A phenylalanine on a helix of the target, an MPN domain-containing protein from Alphaproteobacteria, sits at the center of the site considered here. Leucine and valine side chains join it in a hydrophobic patch bordered by charged residues. The binder is a nanobody. All structures and binding outcomes below are predicted, and none has been measured.

Target sequence: MFDNWRAVTDYARAELAGQMTEQARTLYLDGRNQLISEKIQEGTVDTAPLYPREVVRGALEAGASALILIHNHPSGDPTPASADISVTRVVVEAAKVFDISVHDHLIVGRGEVFSMRGRGLL

Starting nanobody: EVQLQASGGGLVQPGGSLRLSCAASGITFPIRTMSWYRQAPGKQREVVATINTDLITFYQDSVEGRFTISRDMAKNTVYLQMNSLKPEDTAVYFCNAVTIPEERIHYWGQGTQVTVSS

In silico complex, binder last:
Amino acid sequence: MFDNWRAVTDYARAELAGQMTEQARTLYLDGRNQLISEKIQEGTVDTAPLYPREVVRGALEAGASALILIHNHPSGDPTPASADISVTRVVVEAAKVFDISVHDHLIVGRGEVFSMRGRGLL
Amino acid sequence: EVQLQASGGGLVQPGGSLRLSCAASGITFPIRTMSWYRQAPGKQREVVATINTDLITFYQDSVEGRFTISRDMAKNTVYLQMNSLKPEDTAVYFCNAVTIPEERIHYWGQGTQVTVSS
């Protein structure tokens, strides 16, 4: 279940820690924070593309009420790049227009998970 | 519970037009975003158009410029004006509505068949 921060961060750590390339995942959730579907995008060592229009399209296609963005940094440093922050904010604003919440964007490093929501970036 | 009834489908020639409507009943909480989806045989359901309470819209690229979503807030009804119809628009069209308060529950209608063929 993805209805609390620890469940999501444990999942993110288990799936994405130690990956040699960037992988991005979008978790589409219903109104009770139950997982409807998951979209996995593989990237290269230094990028996994995140496209706001496609994230919102996926949420609409799933009938989602909320979503969570996750990706890893193969370097082990979970600190978001400025591009990560700016694209996330575009996703938040686009989703909000259609009553879709972006609960968080989690970045998985070596042993830590960075929460954009927890650091006030969203 | 909210019930959505879609209508207006039918058989039409390429280049023709249809107008779909979908009325919501059984409303206990305000209707927010309303959408049209479609599903062709053997294909996954896809969003066609979405409209919020401020009348801001989203369109799938393949229909933008040809389809227009609109709504009547007082009647809790959403419409889809479909112009310049193509055979690839053939599908069952479904409406969807989101309600408040807390869970942002999505309600789905039964669907109406649109067939575009000579």

Numbering is sequential along each chain and follows no antibody scheme. The central phenylalanine is target F98, and in the starting model binder T33, T50 and F58 lie against it. Binder N52 and I56 meet target V97, while framework residues Y37 and V47 of the binder cover target L60 and E61. At the margins, binder R32 and R104 reach target D99, and binder D61 pairs with target R53 and R57.

Every change is made in the binder. Each mutant is built from and compared with the template, the best design up to that point.

## Mutant 1: T33W, F58Q, E103M

With T33W, F58Q and E103M, predicted affinity decreases. In the template, binder T33 touches target F98 and hydrogen-bonds to target D99, binder F58 lies against target R53, R57, L60 and F98, and binder E103 only grazes the site. The mutant cannot be placed reliably, so its contacts are unknown. Crowding at position 33 and loss of the ring at 58 are both plausible causes.

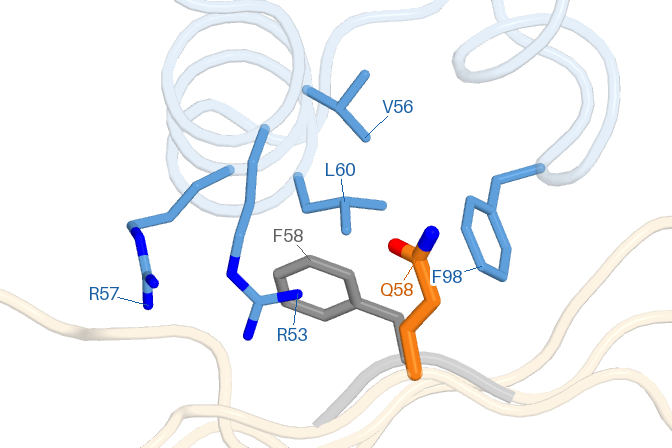
F58Q laid onto the template's pose near target R53, V56, R57, L60 and F98, with the old side chain gray, the new one orange and target residues blue. Here and below, any dashes link polar atoms that lie close in one sampled model; a bond that most other predictions lack is treated as absent in the text.

## Mutant 2: P30D

P30D is predicted to be tolerated, leaving computed binding about the same. Neither proline nor aspartate makes a lasting target contact from this CDR1 position, which probably explains the indifference. Elsewhere, binder Y37 loses its packing against target E61. The change is not kept.

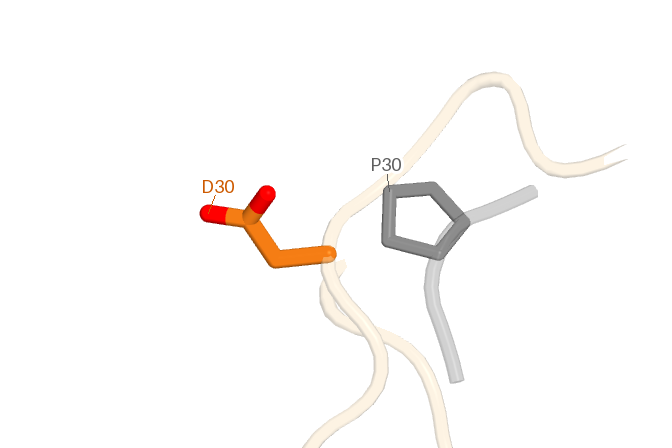
P30D, with no target residue near enough to be drawn.

## Mutant 3: I56V, F58L, Y59S

The CDR2 changes I56V, F58L and Y59S are predicted to destabilize the complex. Binder I56 rests on target V97, binder F58 spans the hydrophobic patch, and binder Y59 hydrogen-bonds through its backbone to target R53. No dependable binding mode emerges for the mutant. All three side chains shrink, which may leave the helical surface poorly covered.

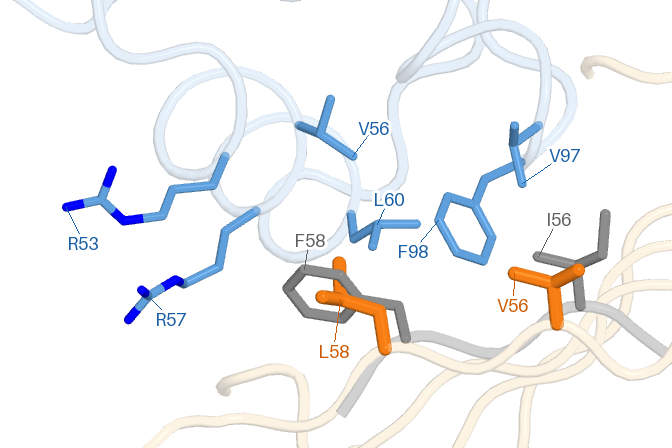
F58L and I56V with target R53, V56, R57, L60, V97 and F98.

## Mutant 4: R32S

R32S alone gives a predicted loss. The binder's CDR1 arginine lies against target D99 and forms a salt bridge with it. Although the mutant's placement is uncertain, a short, neutral serine would be expected to offer less to this acidic edge of the site.

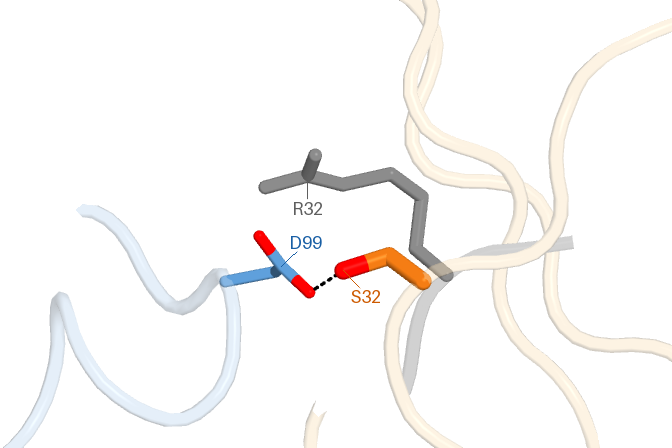
Binder R32S beside target D99.

## Mutant 5: R32Y, T33N

Computed binding goes down with R32Y and T33N. Both original residues engage target D99, and binder T33 also touches target F98. The new contacts cannot be assigned. Tyrosine removes a positive charge and asparagine brings a polar amide toward an aromatic ring, so either could contribute.

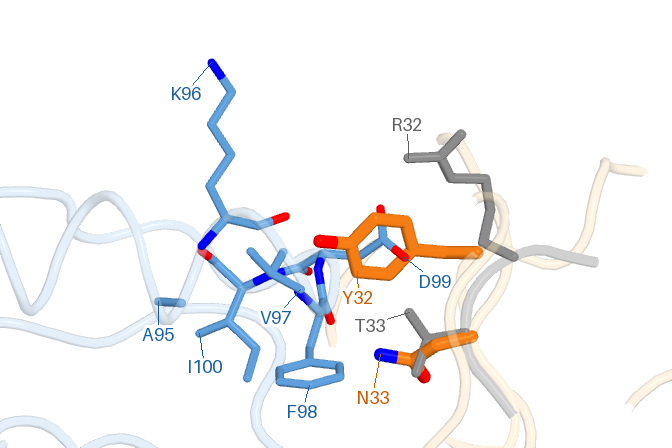
R32Y and T33N on the template's pose, with target A95, K96, V97, F98, D99 and I100.

## Mutant 6: R32N, N52H

Pairing R32N with N52H is predicted to be damaging. Binder R32 supplies a salt bridge to target D99, while binder N52 sits against target V97 and hydrogen-bonds to its backbone. The modelled complex is too uncertain to read. Loss of charge may suffice, as with R32S, so the effect of histidine remains open.

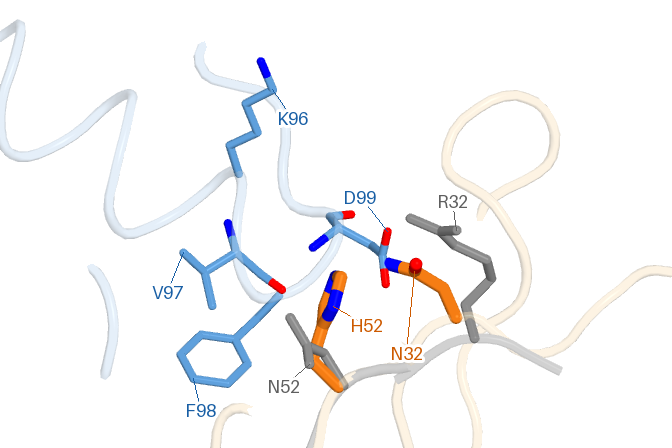
N52H and R32N on the template's pose, with target K96, V97, F98 and D99.

## Mutant 7: T50W, T57L, E103H

T50W, T57L and E103H together lower predicted affinity. Binder T50 fits against target L60 and F98, whereas binder T57 and E103 make only glancing contact. The mutant has no well-defined position on the target. Tryptophan may be too large for the space that threonine fills, although it is not tested alone.

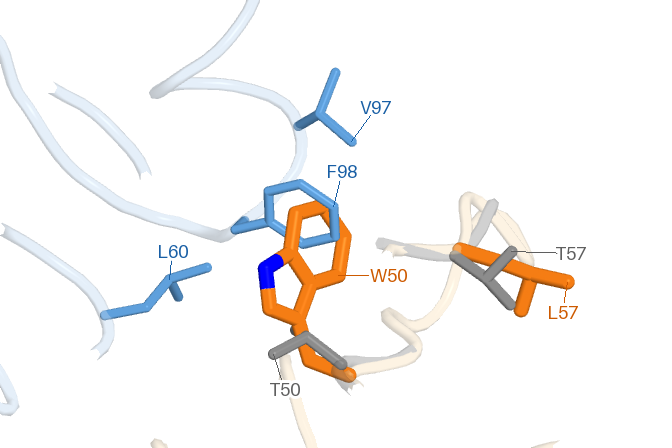
T50W and T57L on the template's pose, with target L60, V97 and F98.

## Mutant 8: T33E, Y59F, R104Y

The combination of T33E, Y59F and R104Y brings a predicted loss. Binder R104, in CDR3, hydrogen-bonds to target S65, D99 and S101, and binder T33 also bonds to target D99. Without a trustworthy model of the mutant, likely explanations are repulsion between the new glutamate and target D99, or loss of the arginine's hydrogen bonds. Binder Y59 meets target R53 through its backbone, which phenylalanine could also do.

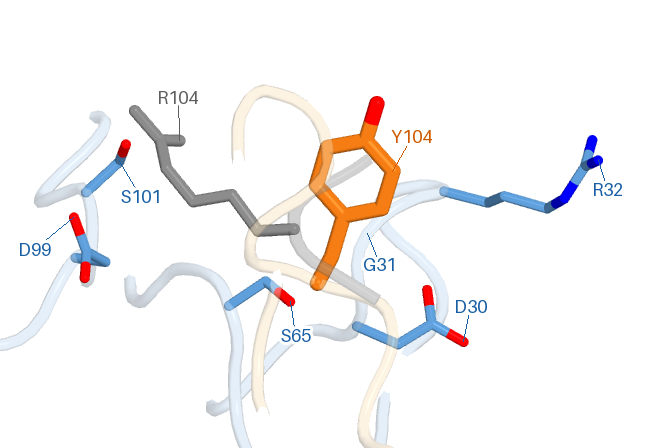
R104Y on the template's pose, with target D30, G31, R32, S65, D99 and S101.

## Mutant 9: N52G, F58K

N52G with F58K is predicted to destabilize the complex. Glycine removes the side chain that meets target V97, and lysine replaces a ring lying beside target R53 and R57. The new arrangement is unresolved, but another positive charge would be expected to suit those arginines poorly. The starting design remains the template.

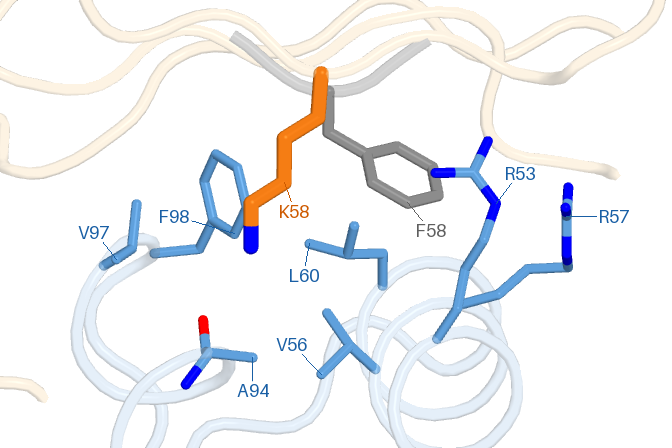
F58K on the template's pose, with target R53, V56, R57, L60, V97 and F98.

## Mutant 10: T33I

With T33I, predicted affinity increases. Threonine touches target F98 and hydrogen-bonds to target D99, whereas isoleucine packs against both without those bonds. Binder F58 also gains contact with target V56. Binder R32 and Y37 stop packing against target D99 and E61, respectively, and binder R104 loses its backbone hydrogen bond to target S65.

A moderately sized, branched hydrocarbon beside target F98 appears to be worth more than the contacts given up. T33I is carried into the template.

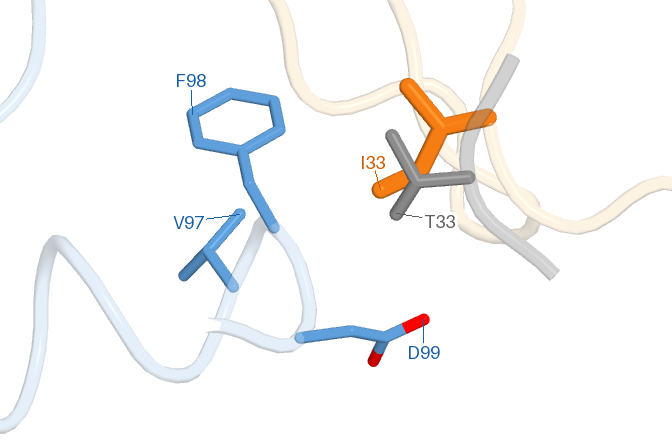
T33I with target V97, F98 and D99.

## Mutant 11: T50N

T50N produces a large predicted loss. Binder T50 lies against target L60 and F98, and the asparagine mutant cannot be positioned with confidence. Asparagine is only a little larger but lacks threonine's branched shape and methyl group, suggesting that a polar amide fits this nonpolar spot badly.

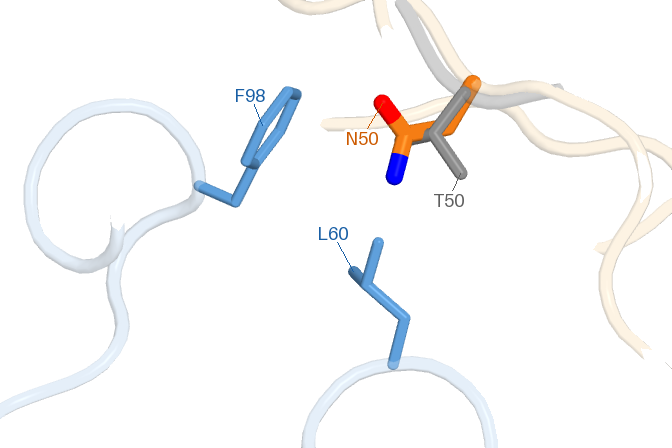
T50N on the template's pose, with target L60 and F98.

## Mutant 12: T50E, F58G

With T50E and F58G, computed binding goes down sharply. Both original residues cover target L60 and F98, and the ring also reaches target R53, V56 and R57. No reliable complex is obtained. One change probably forces a charge against the hydrophobic patch while the other uncovers it.

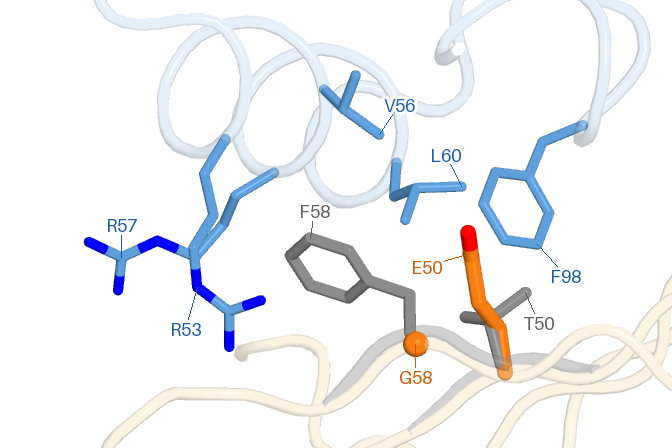
F58G and T50E on the template's pose, with target R53, V56, R57, L60 and F98.

## Mutant 13: F29E, P30D, R32K

The CDR1 changes F29E, P30D and R32K are predicted to be advantageous. Binder positions 29 and 30 have no persistent target contact before or after, and lysine only brushes target D99 where arginine formed a salt bridge. The contacts therefore do not explain the gain. Unlike serine, tyrosine and asparagine, lysine keeps a positive charge at position 32, which may matter more than the bridge itself. All three changes enter the template.

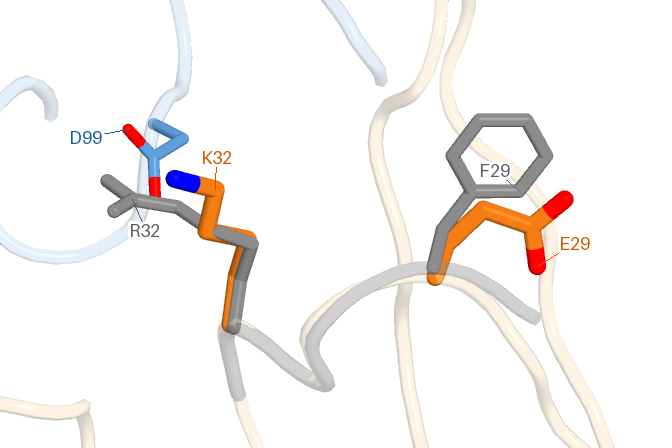
R32K and F29E with target D99.

## Mutant 14: T50Q, Y59D

T50Q and Y59D are predicted to be severely damaging. In the template, binder T50 contacts target L60 and F98, and the backbone of binder Y59 bonds to target R53. The mutant's contacts are undetermined. Glutamine may repeat the mismatch inferred for T50N, though the aspartate could also contribute.

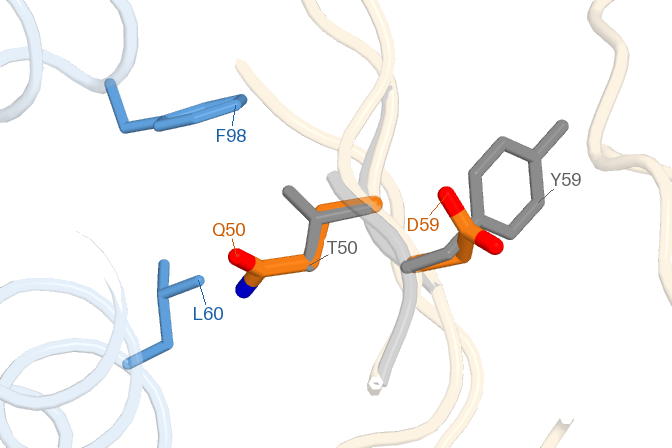
T50Q and Y59D on the template's pose, with target L60 and F98.

## Mutant 15: N52I, R104W

When N52I and R104W are combined, predicted affinity decreases steeply. In the current template, binder N52 bonds to the backbone of target V97, and binder R104 to that of target A64, F98 and D99. The mutant finds no convincing placement. Exposed backbone suits hydrogen-bond donors, and isoleucine has none in its side chain while tryptophan is unlikely to reproduce arginine's network.

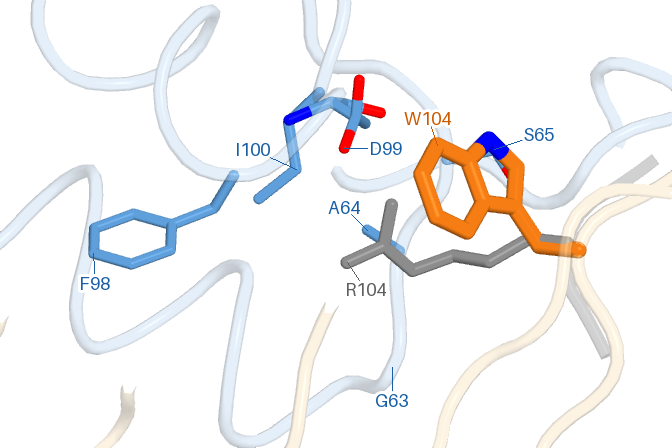
R104W on the template's pose, with target G63, A64, S65, F98, D99 and I100.

## Mutant 16: N52G

N52G, now on its own, is predicted to destabilize the complex greatly. The asparagine leans on target F98 and hydrogen-bonds to the backbone of target V97. The mutant's geometry is uncertain, but glycine has no side chain for either role and may also loosen CDR2.

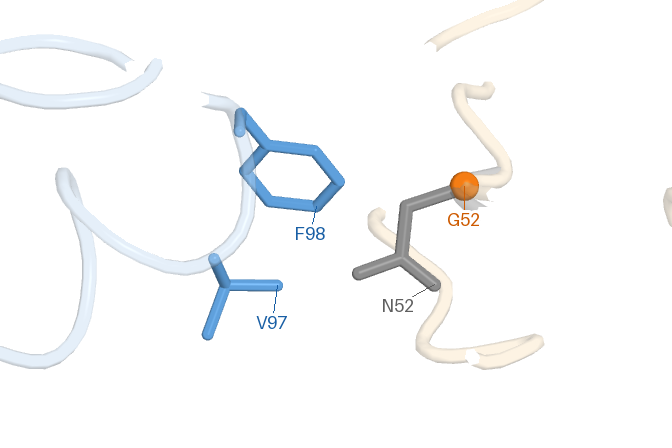
N52G on the template's pose, with target V97 and F98.

## Mutant 17: F58Q

F58Q by itself gives a large predicted loss. The template's ring lies across target V56, R57, L60 and F98, and no credible pose is found with glutamine. A flexible, polar chain probably cannot replace that broad nonpolar face. This change could thus account for part of the loss in mutant 1.

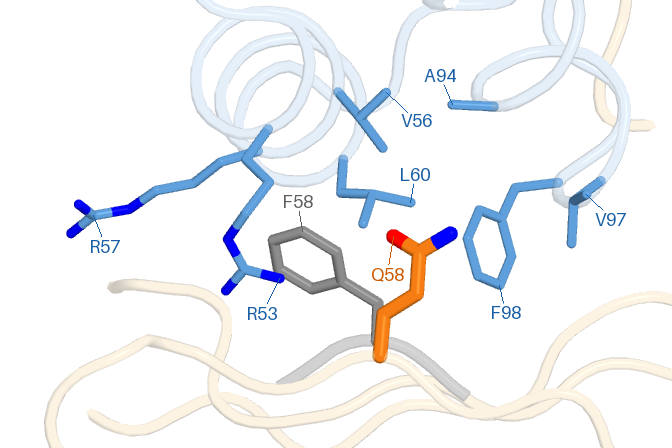
F58Q on the template's pose, with target R53, V56, R57, L60, V97 and F98.

## Mutant 18: I100V

After I100V in CDR3, computed binding goes down. The binder's isoleucine packs against target D99, whereas valine, one carbon smaller, scarcely reaches it. The lost packing is the likely cause, and the template keeps isoleucine.

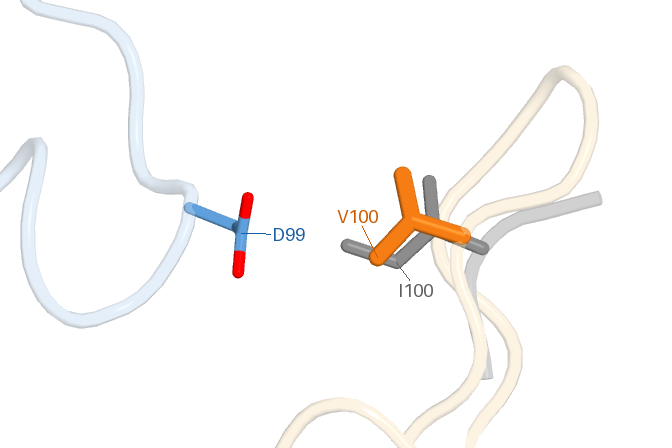
Binder I100V beside target D99.

## Mutant 19: T53D, D54K

T53D and D54K yield a predicted gain. Neither CDR2 position holds a steady target contact, with the old or the new side chains. Elsewhere, binder E103 acquires a salt bridge with target R32. The effect may be indirect, but the contacts do not show how it arises or which change is responsible. Both are kept.

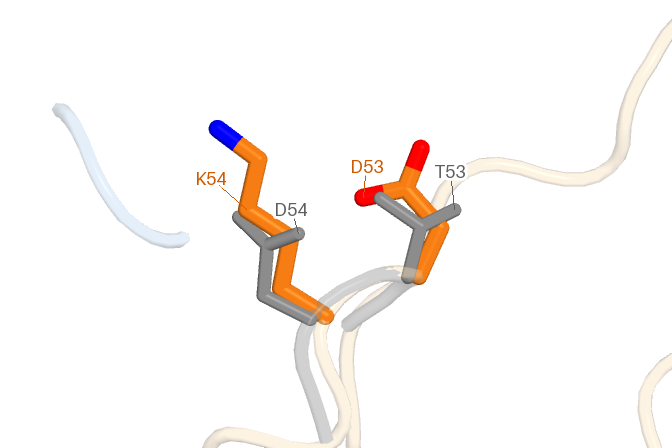
T53D and D54K, with no target residue near enough to be drawn.

## The final design and the target's preferences

Mutant 19 is the best design overall, carrying F29E, P30D, R32K, T33I, T53D and D54K. Its predicted binding is far better than that of the starting nanobody, and its interface is modelled with confidence.

Final nanobody: EVQLQASGGGLVQPGGSLRLSCAASGITEDIKIMSWYRQAPGKQREVVATINDKLITFYQDSVEGRFTISRDMAKNTVYLQMNSLKPEDTAVYFCNAVTIPEERIHYWGQGTQVTVSS

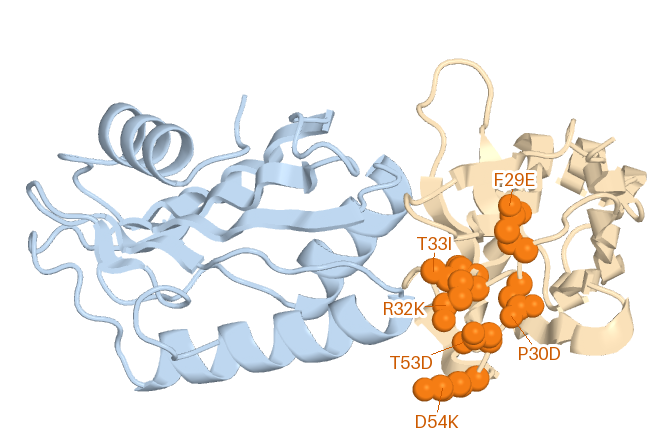
The final complex, with the target pale blue, the binder pale orange and side chains that differ from the start as orange spheres.

The predictions favor close, largely nonpolar coverage of target F98 and L60. On the binder, this means isoleucine at 33, a compact threonine at 50 and a phenylalanine ring at 58, each supported by a single change. Beside them, asparagine at 52 supplies a hydrogen bond to the backbone of target V97.

Around target D99, the favored binder has a positive residue at 32, isoleucine at 100 and arginine at 104 to bond with the target backbone, although that arginine is only ever replaced alongside other changes. Binder Y37 and V47 meet target L60 and E61, and salt bridges join binder D61 to target R53 and binder E103 to target R32. None of these contacts is tested in isolation.

The predictions argue against amide or charged side chains at binder positions 50 and 58, removal of the side chain at 52, neutral residues at 32, shortening at 100 and, less certainly, a bulky ring at 50. They leave more freedom at binder positions 29, 30, 53 and 54, which lie outside the contact surface and accept charged residues.